# Fitting a minibinder to ribosomal protein uL18

A surface that mixes exposed hydrophobic side chains with arginines and polar groups poses an awkward problem: a binder has to cover the greasy parts without stranding charges or hydrogen-bonding groups away from water. This site on large ribosomal subunit protein uL18 presented such a mixture across a helix, several strands and their loops.

The target sequence: MITKTSKNAARLKRHARVRAKLSGTAERPRLNVFRSNKHIYAQIIDDVNGVTLASASTLDKDLNVESTGDTSAATKVGELVAKRAAEKGISDVVFDRGGYLYHGRVKALADAAREAGLKF

The starting minibinder, 69 residues long: GEIDEYEYPESAYSPRQTAIYEYMVDGMDYSDLLQFERFALRQFRLFPNPHSALMLKVARERVAEVEAQ

Computed backbone of the complex, before any changes:
């Protein structure tokens, strides 16, 4: 009989593989993205120490954007998070795409962060 | 000893990060909020630490608040 436990076990195996590849450290933290209908958030996370080292989002008043839910705003979030990372001496990150496809706002954010000096 | 796997003292939570997450979830419609709760749970399971625990805690409190309206 196939149960939720069988699907849960497969999910846990995928999580272990993701964790092994994407875990952030102080030397190479994880650039993580969450996308909602109206906003996009970027965080640079040291998963070993359990702290956020830098962050940016469309909630930041520094962005001065007309709309928060488009690729233009996502580009500015990418630029801002990269700038804040650089201010803390961070240049190497591991990009965590999460459950999002690499296009639209997620791609715009990543491209801008890379253009602004983050290596991933 | 060490902090339990799923329980952290309040001193482990960044006040700025708490304020950011609370502000963020206040602006989400119900559909986005449920997506964020699932995202936060996944983050906590993948990377259990004070940051992911805080994100999940804020998400769950907001879901409960909205569902009680």
């Amino acid at each position: 009989m196939i149960t939720k436990t069988s699907k849960n076990a497969a999910r846990l195996k995928r999580h272990a593989r993701v964790r092994a590849k994407l875990s952030g450290t102080a030397e190479r933290p994880r650039l993580n993205v969450f996308r909602s209908n109206k906003h996009i958030y970027a965080q640079i996370i040291d998963d070993v120490n359990g702290v956020t080292l830098a962050s940016a989002s469309t909630l930041d008043k520094d962005l001065n954007v007309e709309s928060t839910g488009d690729t233009s705003a996502a580009t500015k979030v990418g630029e801002l998070v990269a700038k804040r990372a650089a201010e803390k001496g961070i240049s190497d990150v591991v990009f965590d795409r999460g459950g999002y496809l690499y296009h639209g706002r997620v791609k715009a954010l990543a491209d801008a962060a890379r253009e602004a000096g983050l290596k991933f | 000893g060490e902090i339990d796997e799923y329980e952290y003292p309040e001193s482990a939570y960044s006040p700025r990060q708490t304020a950011i997450y609370e502000y963020m979830v206040d602006g989400m419609d119900y559909s986005d909020l449920l997506q964020f709760e699932r995202f936060a749970l996944r983050q906590f399971r993948l990377f259990p630490n004070p940051h992911s625990a805080l994100m999940l805690k804020v998400a769950r409190e907001r879901v409960a608040e909205v569902e009680a309206q």

All structures and effects on binding here came from computation rather than experiment. Each variant was made from, and compared with, the best design at that point, called the template.

## The second helix and its flanking loops

In p.Gln43His/p.Phe47Tyr, two binder residues changed together. Gln43 had hydrogen-bonded to target Arg30, while Phe47, in the loop after the second helix, lay against target Arg19, Leu22, Ser23, Arg30 and Asp47. The pair was predicted to disfavor complex formation and was dropped. The variant could not be placed reliably on the target, so neither substitution could be singled out.

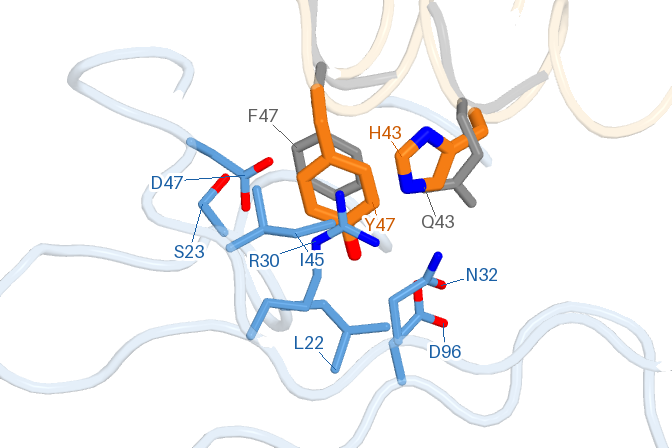
The p.Gln43His/p.Phe47Tyr variant is laid onto the template's pose, with old side chains gray, new ones orange and target residues, including Leu22, Arg30 and Asp47, blue. The close-ups each come from a single predicted structure, whose polar contacts are dashed; only those that persist from model to model count as bonds in the text.

The substitution p.Met28Phe put a ring in the loop before the second helix, where methionine had touched target Phe34. It was expected to leave the binder far less able to bind, and the template stood. No trustworthy pose emerged; perhaps this loop, in these surroundings, could not accommodate a rigid side chain.

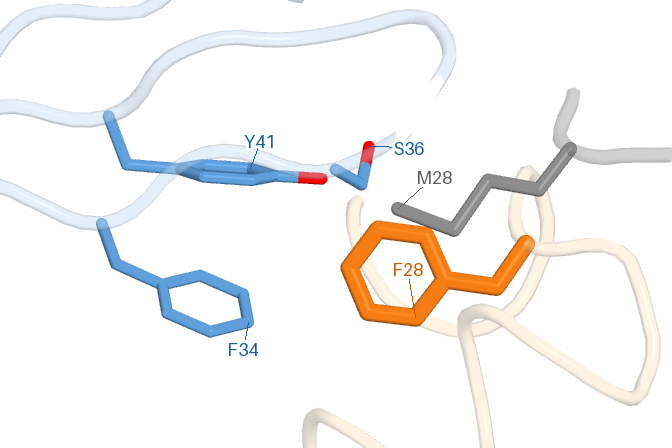
The p.Met28Phe substitution is shown with target Phe34, Ser36 and Tyr41.

With p.Met28Trp, a larger ring replaced the same methionine beside target Phe34. The modelled interaction lost a great deal of strength, so methionine stayed. The binding geometry was again uncertain, and poor accommodation of the ring remained only a guess.

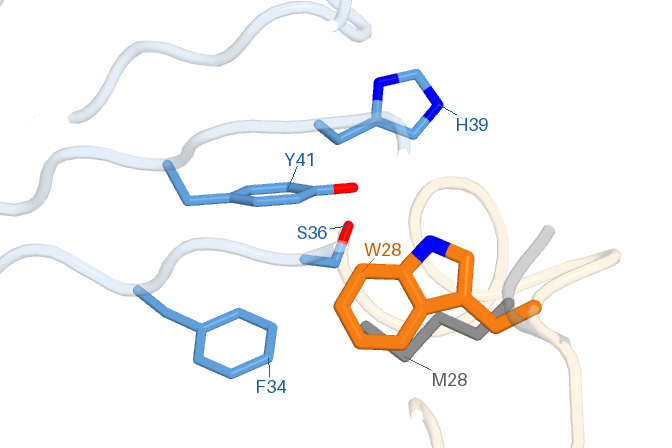
The p.Met28Trp variant is laid onto the template's pose near target Phe34, His39 and Tyr41.

The variant p.Phe39Trp/p.His51Asn altered the second and third helices. Binder Phe39 had rested on target Val33 and Phe34, while binder His51 touched target Ile45 and hydrogen-bonded to target Thr52 and, backbone to backbone, Gly50. The prediction was for a worse binder, and the pair was set aside. Without a dependable pose, the loss could not be traced to either site.

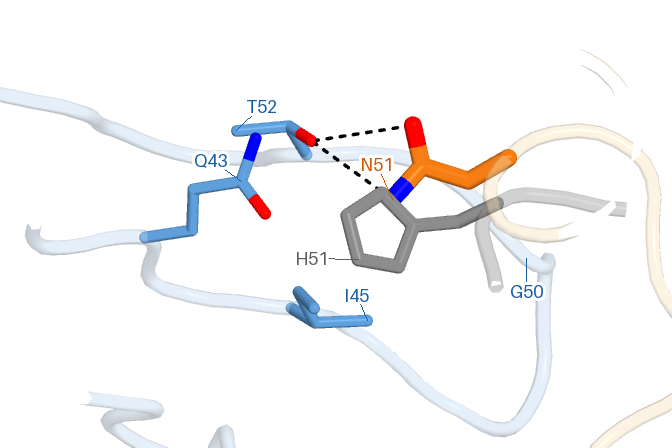
The p.His51Asn substitution is shown with target Gln43, Ile45, Gly50 and Thr52.

On its own, p.Phe39Trp enlarged the ring that sat on target Val33 and Phe34. It seemed to hurt predicted binding severely and was not kept. No clear pose was obtained, but the indole may have been too large for this spot. Tryptophan alone could therefore have accounted for the preceding loss.

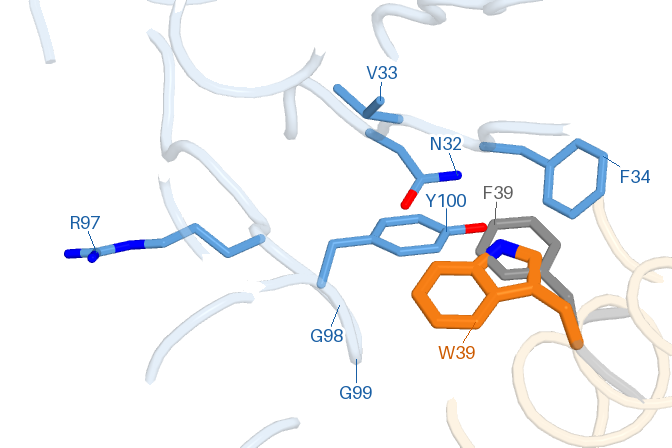
The p.Phe39Trp variant is laid onto the template's pose near target Val33, Phe34 and Tyr100.

## The target helix and the loops around the sheet

At the end of the binder's second helix, p.Leu46Ile replaced a leucine that touched target His15 and Val18 and hydrogen-bonded through its backbone to target Arg19. The change was predicted to favor complex formation, and this variant became the template. Isoleucine kept those contacts and also packed against Arg19, while binder Gln17 gained a hydrogen bond to the target Thr52 backbone. Branching nearer the main chain probably fitted the target helix more closely.

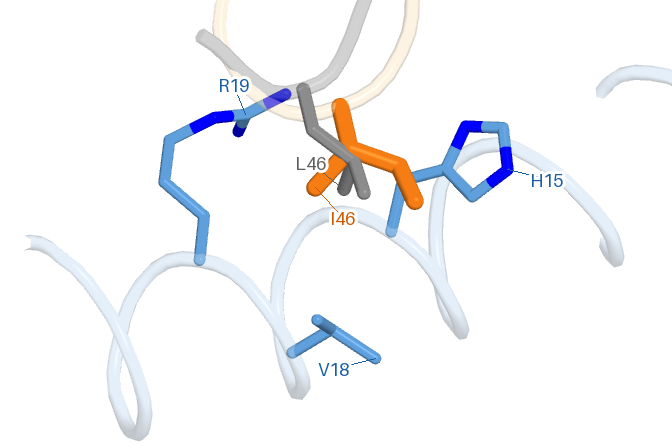
The p.Leu46Ile substitution is shown with target His15, Val18 and Arg19.

Next, p.Gly27Arg/p.Ser31Glu lengthened two small binder residues. Gly27 had only grazed target Leu59, and Ser31 had no lasting partner. The variant was expected to be better able to bind, and both substitutions were carried forward. Arg27 lay against Leu59, presumably through its aliphatic stem, and Glu31 hydrogen-bonded to target Asn37. Either or both could have supplied the gain.

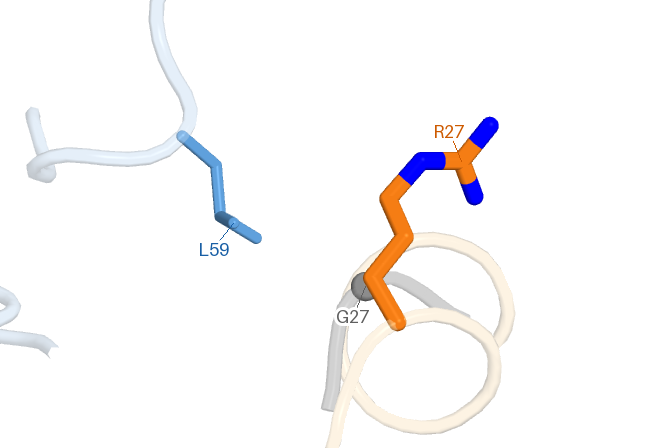
The p.Gly27Arg substitution is shown beside target Leu59.

The substitution p.Ile46Asn put an amide where isoleucine had covered target His15, Val18 and Arg19. The computed interaction lost strength, and isoleucine was retained. Asparagine hydrogen-bonded to His15 and kept both the Val18 contact and the backbone bond, but no longer packed on Arg19. New contacts from binder Arg42, Arg45 and Phe47 did not compensate, suggesting that a well-shaped nonpolar side chain mattered more here than added hydrogen bonds.

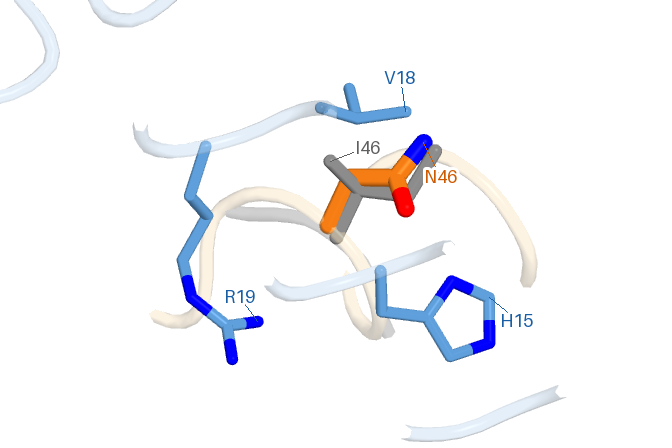
The p.Ile46Asn substitution is shown with target His15, Val18 and Arg19.

In p.Glu31His/p.Phe47Tyr, histidine replaced the glutamate bonded to target Asn37, and a hydroxyl was added to the ring lying among target Arg19, Leu22 and Arg30. This was probably a much worse binder, by prediction, and was discarded. His31 found no stable partner, and Tyr47 lost Arg19 while keeping its other neighbors. Binder Glu2, Arg27 and Arg45 also lost contacts. Tyrosine had now appeared in two unfavorable variants, but never alone, so its share remained uncertain.

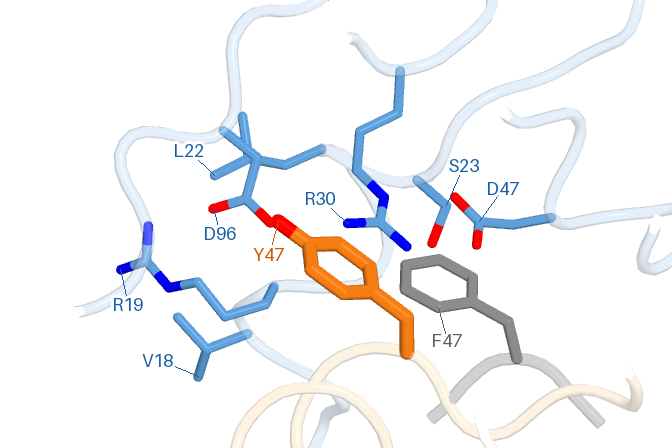
The p.Phe47Tyr substitution is shown with target Arg19, Leu22, Ser23, Arg30 and Asp47.

## The polar face of the sheet and its edges

On the binder's first helix, p.Tyr21Arg replaced a tyrosine that both leaned on and hydrogen-bonded to target Gln43. It seemed to hurt binding in the model, so tyrosine stayed. Arginine made no persistent contact, and others shifted, with binder Tyr23 leaving target Leu59. A flexible cation was probably a poor stand-in for a ring that held its hydroxyl in position.

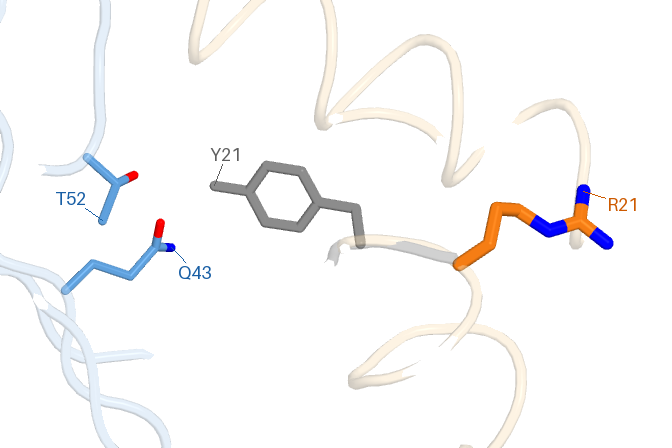
The p.Tyr21Arg substitution is shown with target Gln43 and Thr52.

The pair p.Asp32Gln/p.Gln43Glu moved a negative charge along the second helix. Binder Asp32 had hydrogen-bonded to target Ser36 and the Asn37 backbone, and binder Gln43 to target Arg30. Predicted complex formation was essentially unaffected, and the template stood. Gln32 kept Ser36 but traded Asn37 for contact with target Lys38. Glu43 formed a salt bridge with Arg30, although repulsion from nearby target Asp96 may have offset it. The two substitutions could also have cancelled each other.

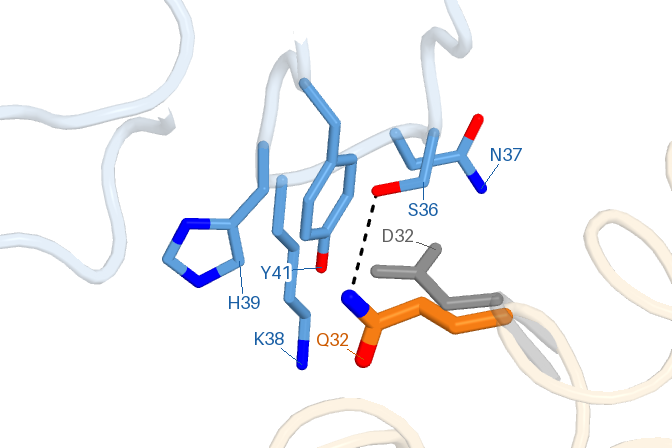
The p.Asp32Gln substitution is shown with target Ser36, Asn37 and Lys38.

With p.Arg42Tyr, a ring replaced a second-helix arginine that merely brushed target Gly98 and Gly99. The binder was expected to be about as able to bind as before, and the change was not adopted. Tyrosine held no steady contact, though binder Gln35 gained a hydrogen bond to the target Asn37 backbone. Position 42 apparently contributed little with either side chain.

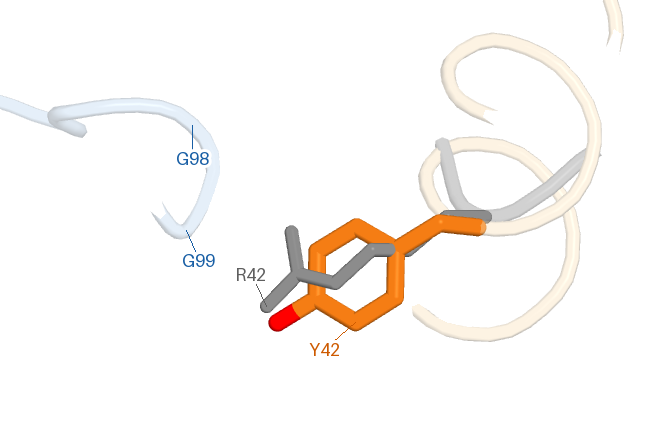
The p.Arg42Tyr substitution is shown with target Gly98 and Gly99.

The substitution p.Gln43Met removed the binder amide that hydrogen-bonded to target Arg30. The modelled interaction kept roughly the template's strength, and glutamine remained. Methionine only skimmed target Arg30, Asn32 and Asp96. The lost bond was probably worth little, as is common when water can take a partner's place.

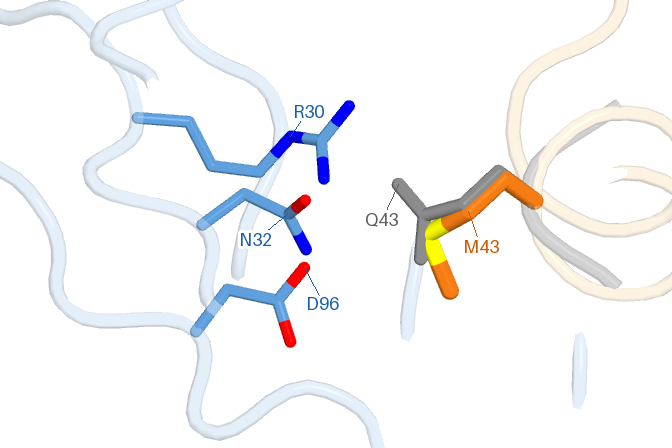
The p.Gln43Met substitution is shown with target Arg30, Asn32 and Asp96.

## The aromatic patch and the binder's outer contacts

The substitution p.Met28Phe then recurred in a template carrying Arg27, Glu31 and Ile46, where the methionine touched target Tyr41. This time the prediction was for a better binder, which became the template. Phe28 nestled against target Phe34, His39 and Leu59, and binder Gln17, Tyr21 and Gln35 gained packing contacts. The same substitution had fared very badly in the starting design, so context mattered. The nearby changes at binder positions 27 and 31 may have let the ring settle, though no variant isolated their role.

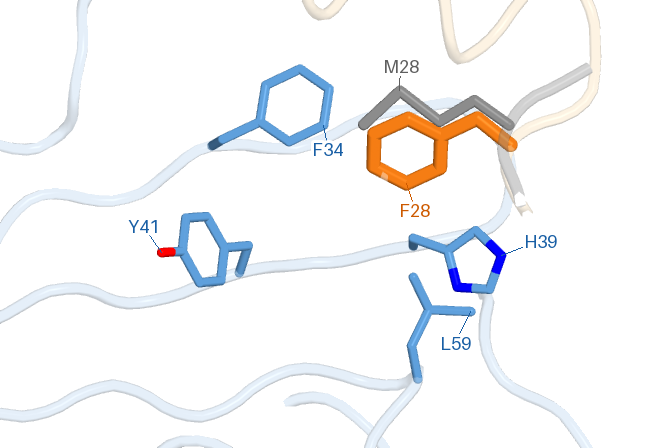
The p.Met28Phe substitution is shown with target Phe34, His39, Tyr41 and Leu59.

Near the binder's amino terminus, p.Glu2Arg reversed a charge that had formed a salt bridge with target Arg11. It seemed neutral for computed binding and was not carried forward. Arg2 had no lasting target contact. An exposed ion pair on a terminal loop probably added little, and the arginine may simply have turned toward solvent.

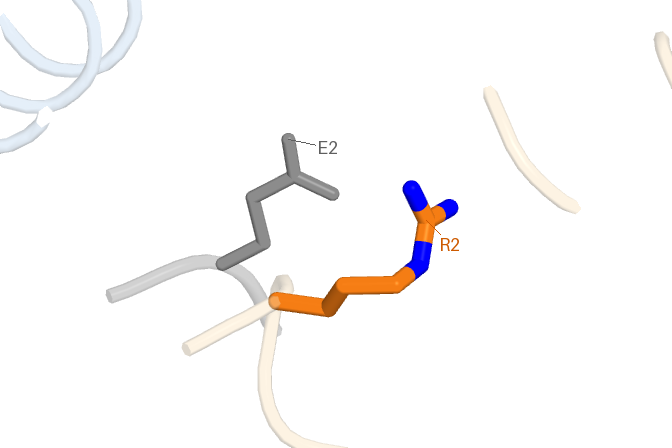
The p.Glu2Arg substitution is shown with the old binder laid onto the new pose and no target residue close enough to draw.

In the third helix, p.His51Thr shortened a residue that touched target Ile45, Gly50 and Val51 and hydrogen-bonded to target Gln43, Thr52 and the Gly50 backbone. It was predicted to favor complex formation and entered the template. Threonine gave up Ile45 and Gln43 but kept the rest. Elsewhere, binder Tyr23 gained a hydrogen bond to the target Leu59 backbone, and binder Gln43 one to target Asn32. The smaller side chain may have let the whole binder seat better.

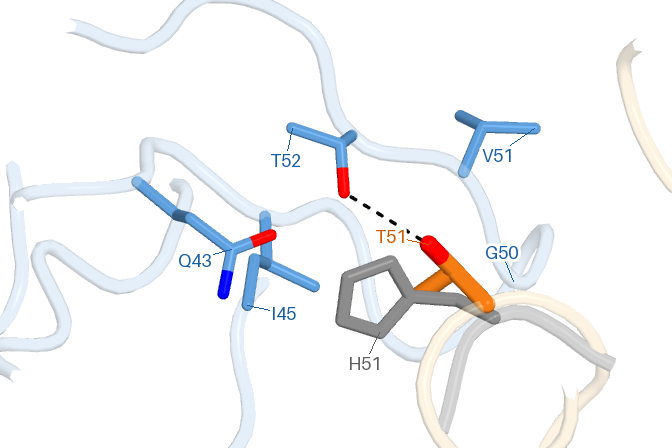
The p.His51Thr substitution is shown with target Ile45, Gly50, Val51 and Thr52.

## The patch between two target arginines

With p.Phe47Met, a flexible chain replaced the ring lying against target Arg19, Leu22, Ser23, Arg30 and Asp47. The variant was expected to be less able to bind and was dropped. Methionine reached all of these except Asp47, while binder Glu2 lost its salt bridge and binder Tyr23 its hold on target Leu59. Hydrophobicity alone apparently could not replace a broad, flat ring.

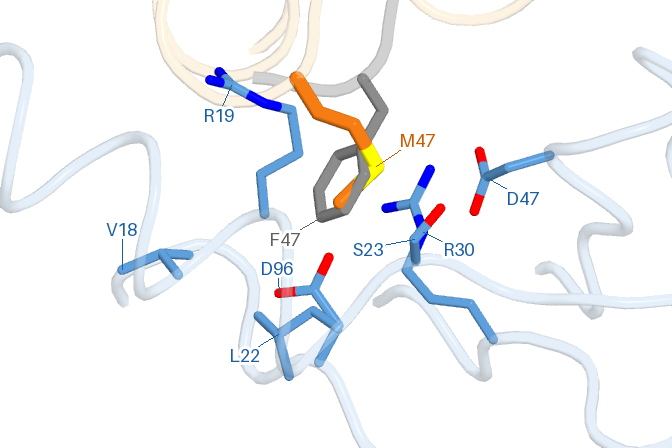
The p.Phe47Met substitution is shown with target Arg19, Leu22, Arg30 and Asp47.

The substitution p.Phe47Glu put an acid in place of that same ring, amid target Arg19, Leu22 and Arg30. The predicted interaction weakened greatly, and phenylalanine stayed. Glutamate touched Arg19 and hydrogen-bonded to target Ser23, but formed no salt bridge and lost target Leu22, Arg30 and Asp47. The arginines seemed to serve here as packing surfaces more than as charge partners.

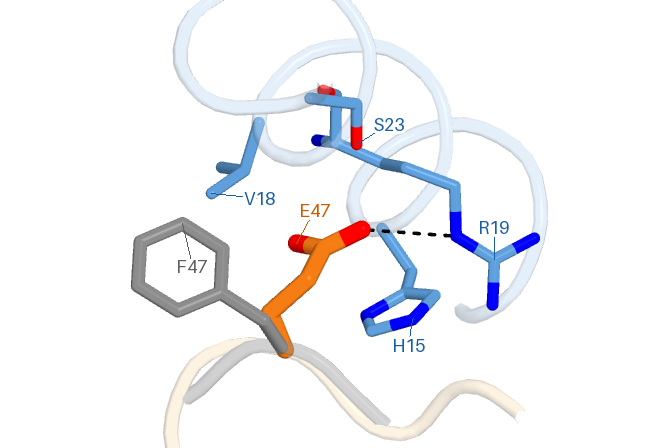
The p.Phe47Glu substitution is shown near target Arg19 and Ser23, with the old binder laid onto the new pose.

## The interface as a whole

The best design carried p.Gly27Arg/p.Met28Phe/p.Ser31Glu/p.Leu46Ile/p.His51Thr. It was predicted to bind far better than the starting design, with a confidently modelled interface.

Its sequence: GEIDEYEYPESAYSPRQTAIYEYMVDRFDYEDLLQFERFALRQFRIFPNPTSALMLKVARERVAEVEAQ

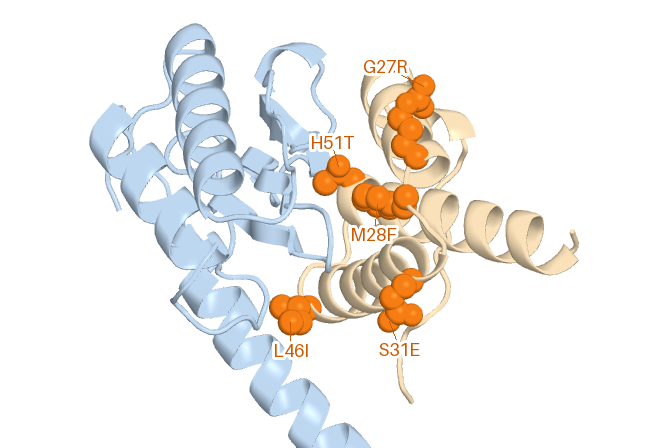
The final complex is shown with the target pale blue, the binder pale orange and side chains that differ from the start as orange spheres.

Overall, the predictions favored closely fitted nonpolar side chains: phenylalanine at binder position 47 among target Arg19, Leu22 and Arg30, isoleucine at 46 against the target helix, and phenylalanine at 39 on target Val33 and Phe34. Phenylalanine at 28 helped cover the aromatic patch, but only in the later template.

Around these, the predictions preferred tyrosine at 21 against target Gln43 and a compact threonine at 51 beside target Gly50 and Thr52. Binder Arg27 and Glu31 were favored as a pair, although only Arg27 kept a target contact in the final model. Binder positions 2, 42 and 43 tolerated the single substitutions tried.

The predictions argued against tryptophan at 39, asparagine at 46, arginine at 21, and a flexible or acidic residue at 47. Despite its many arginines, this modelled surface appeared to reward shape and packing more than salt bridges.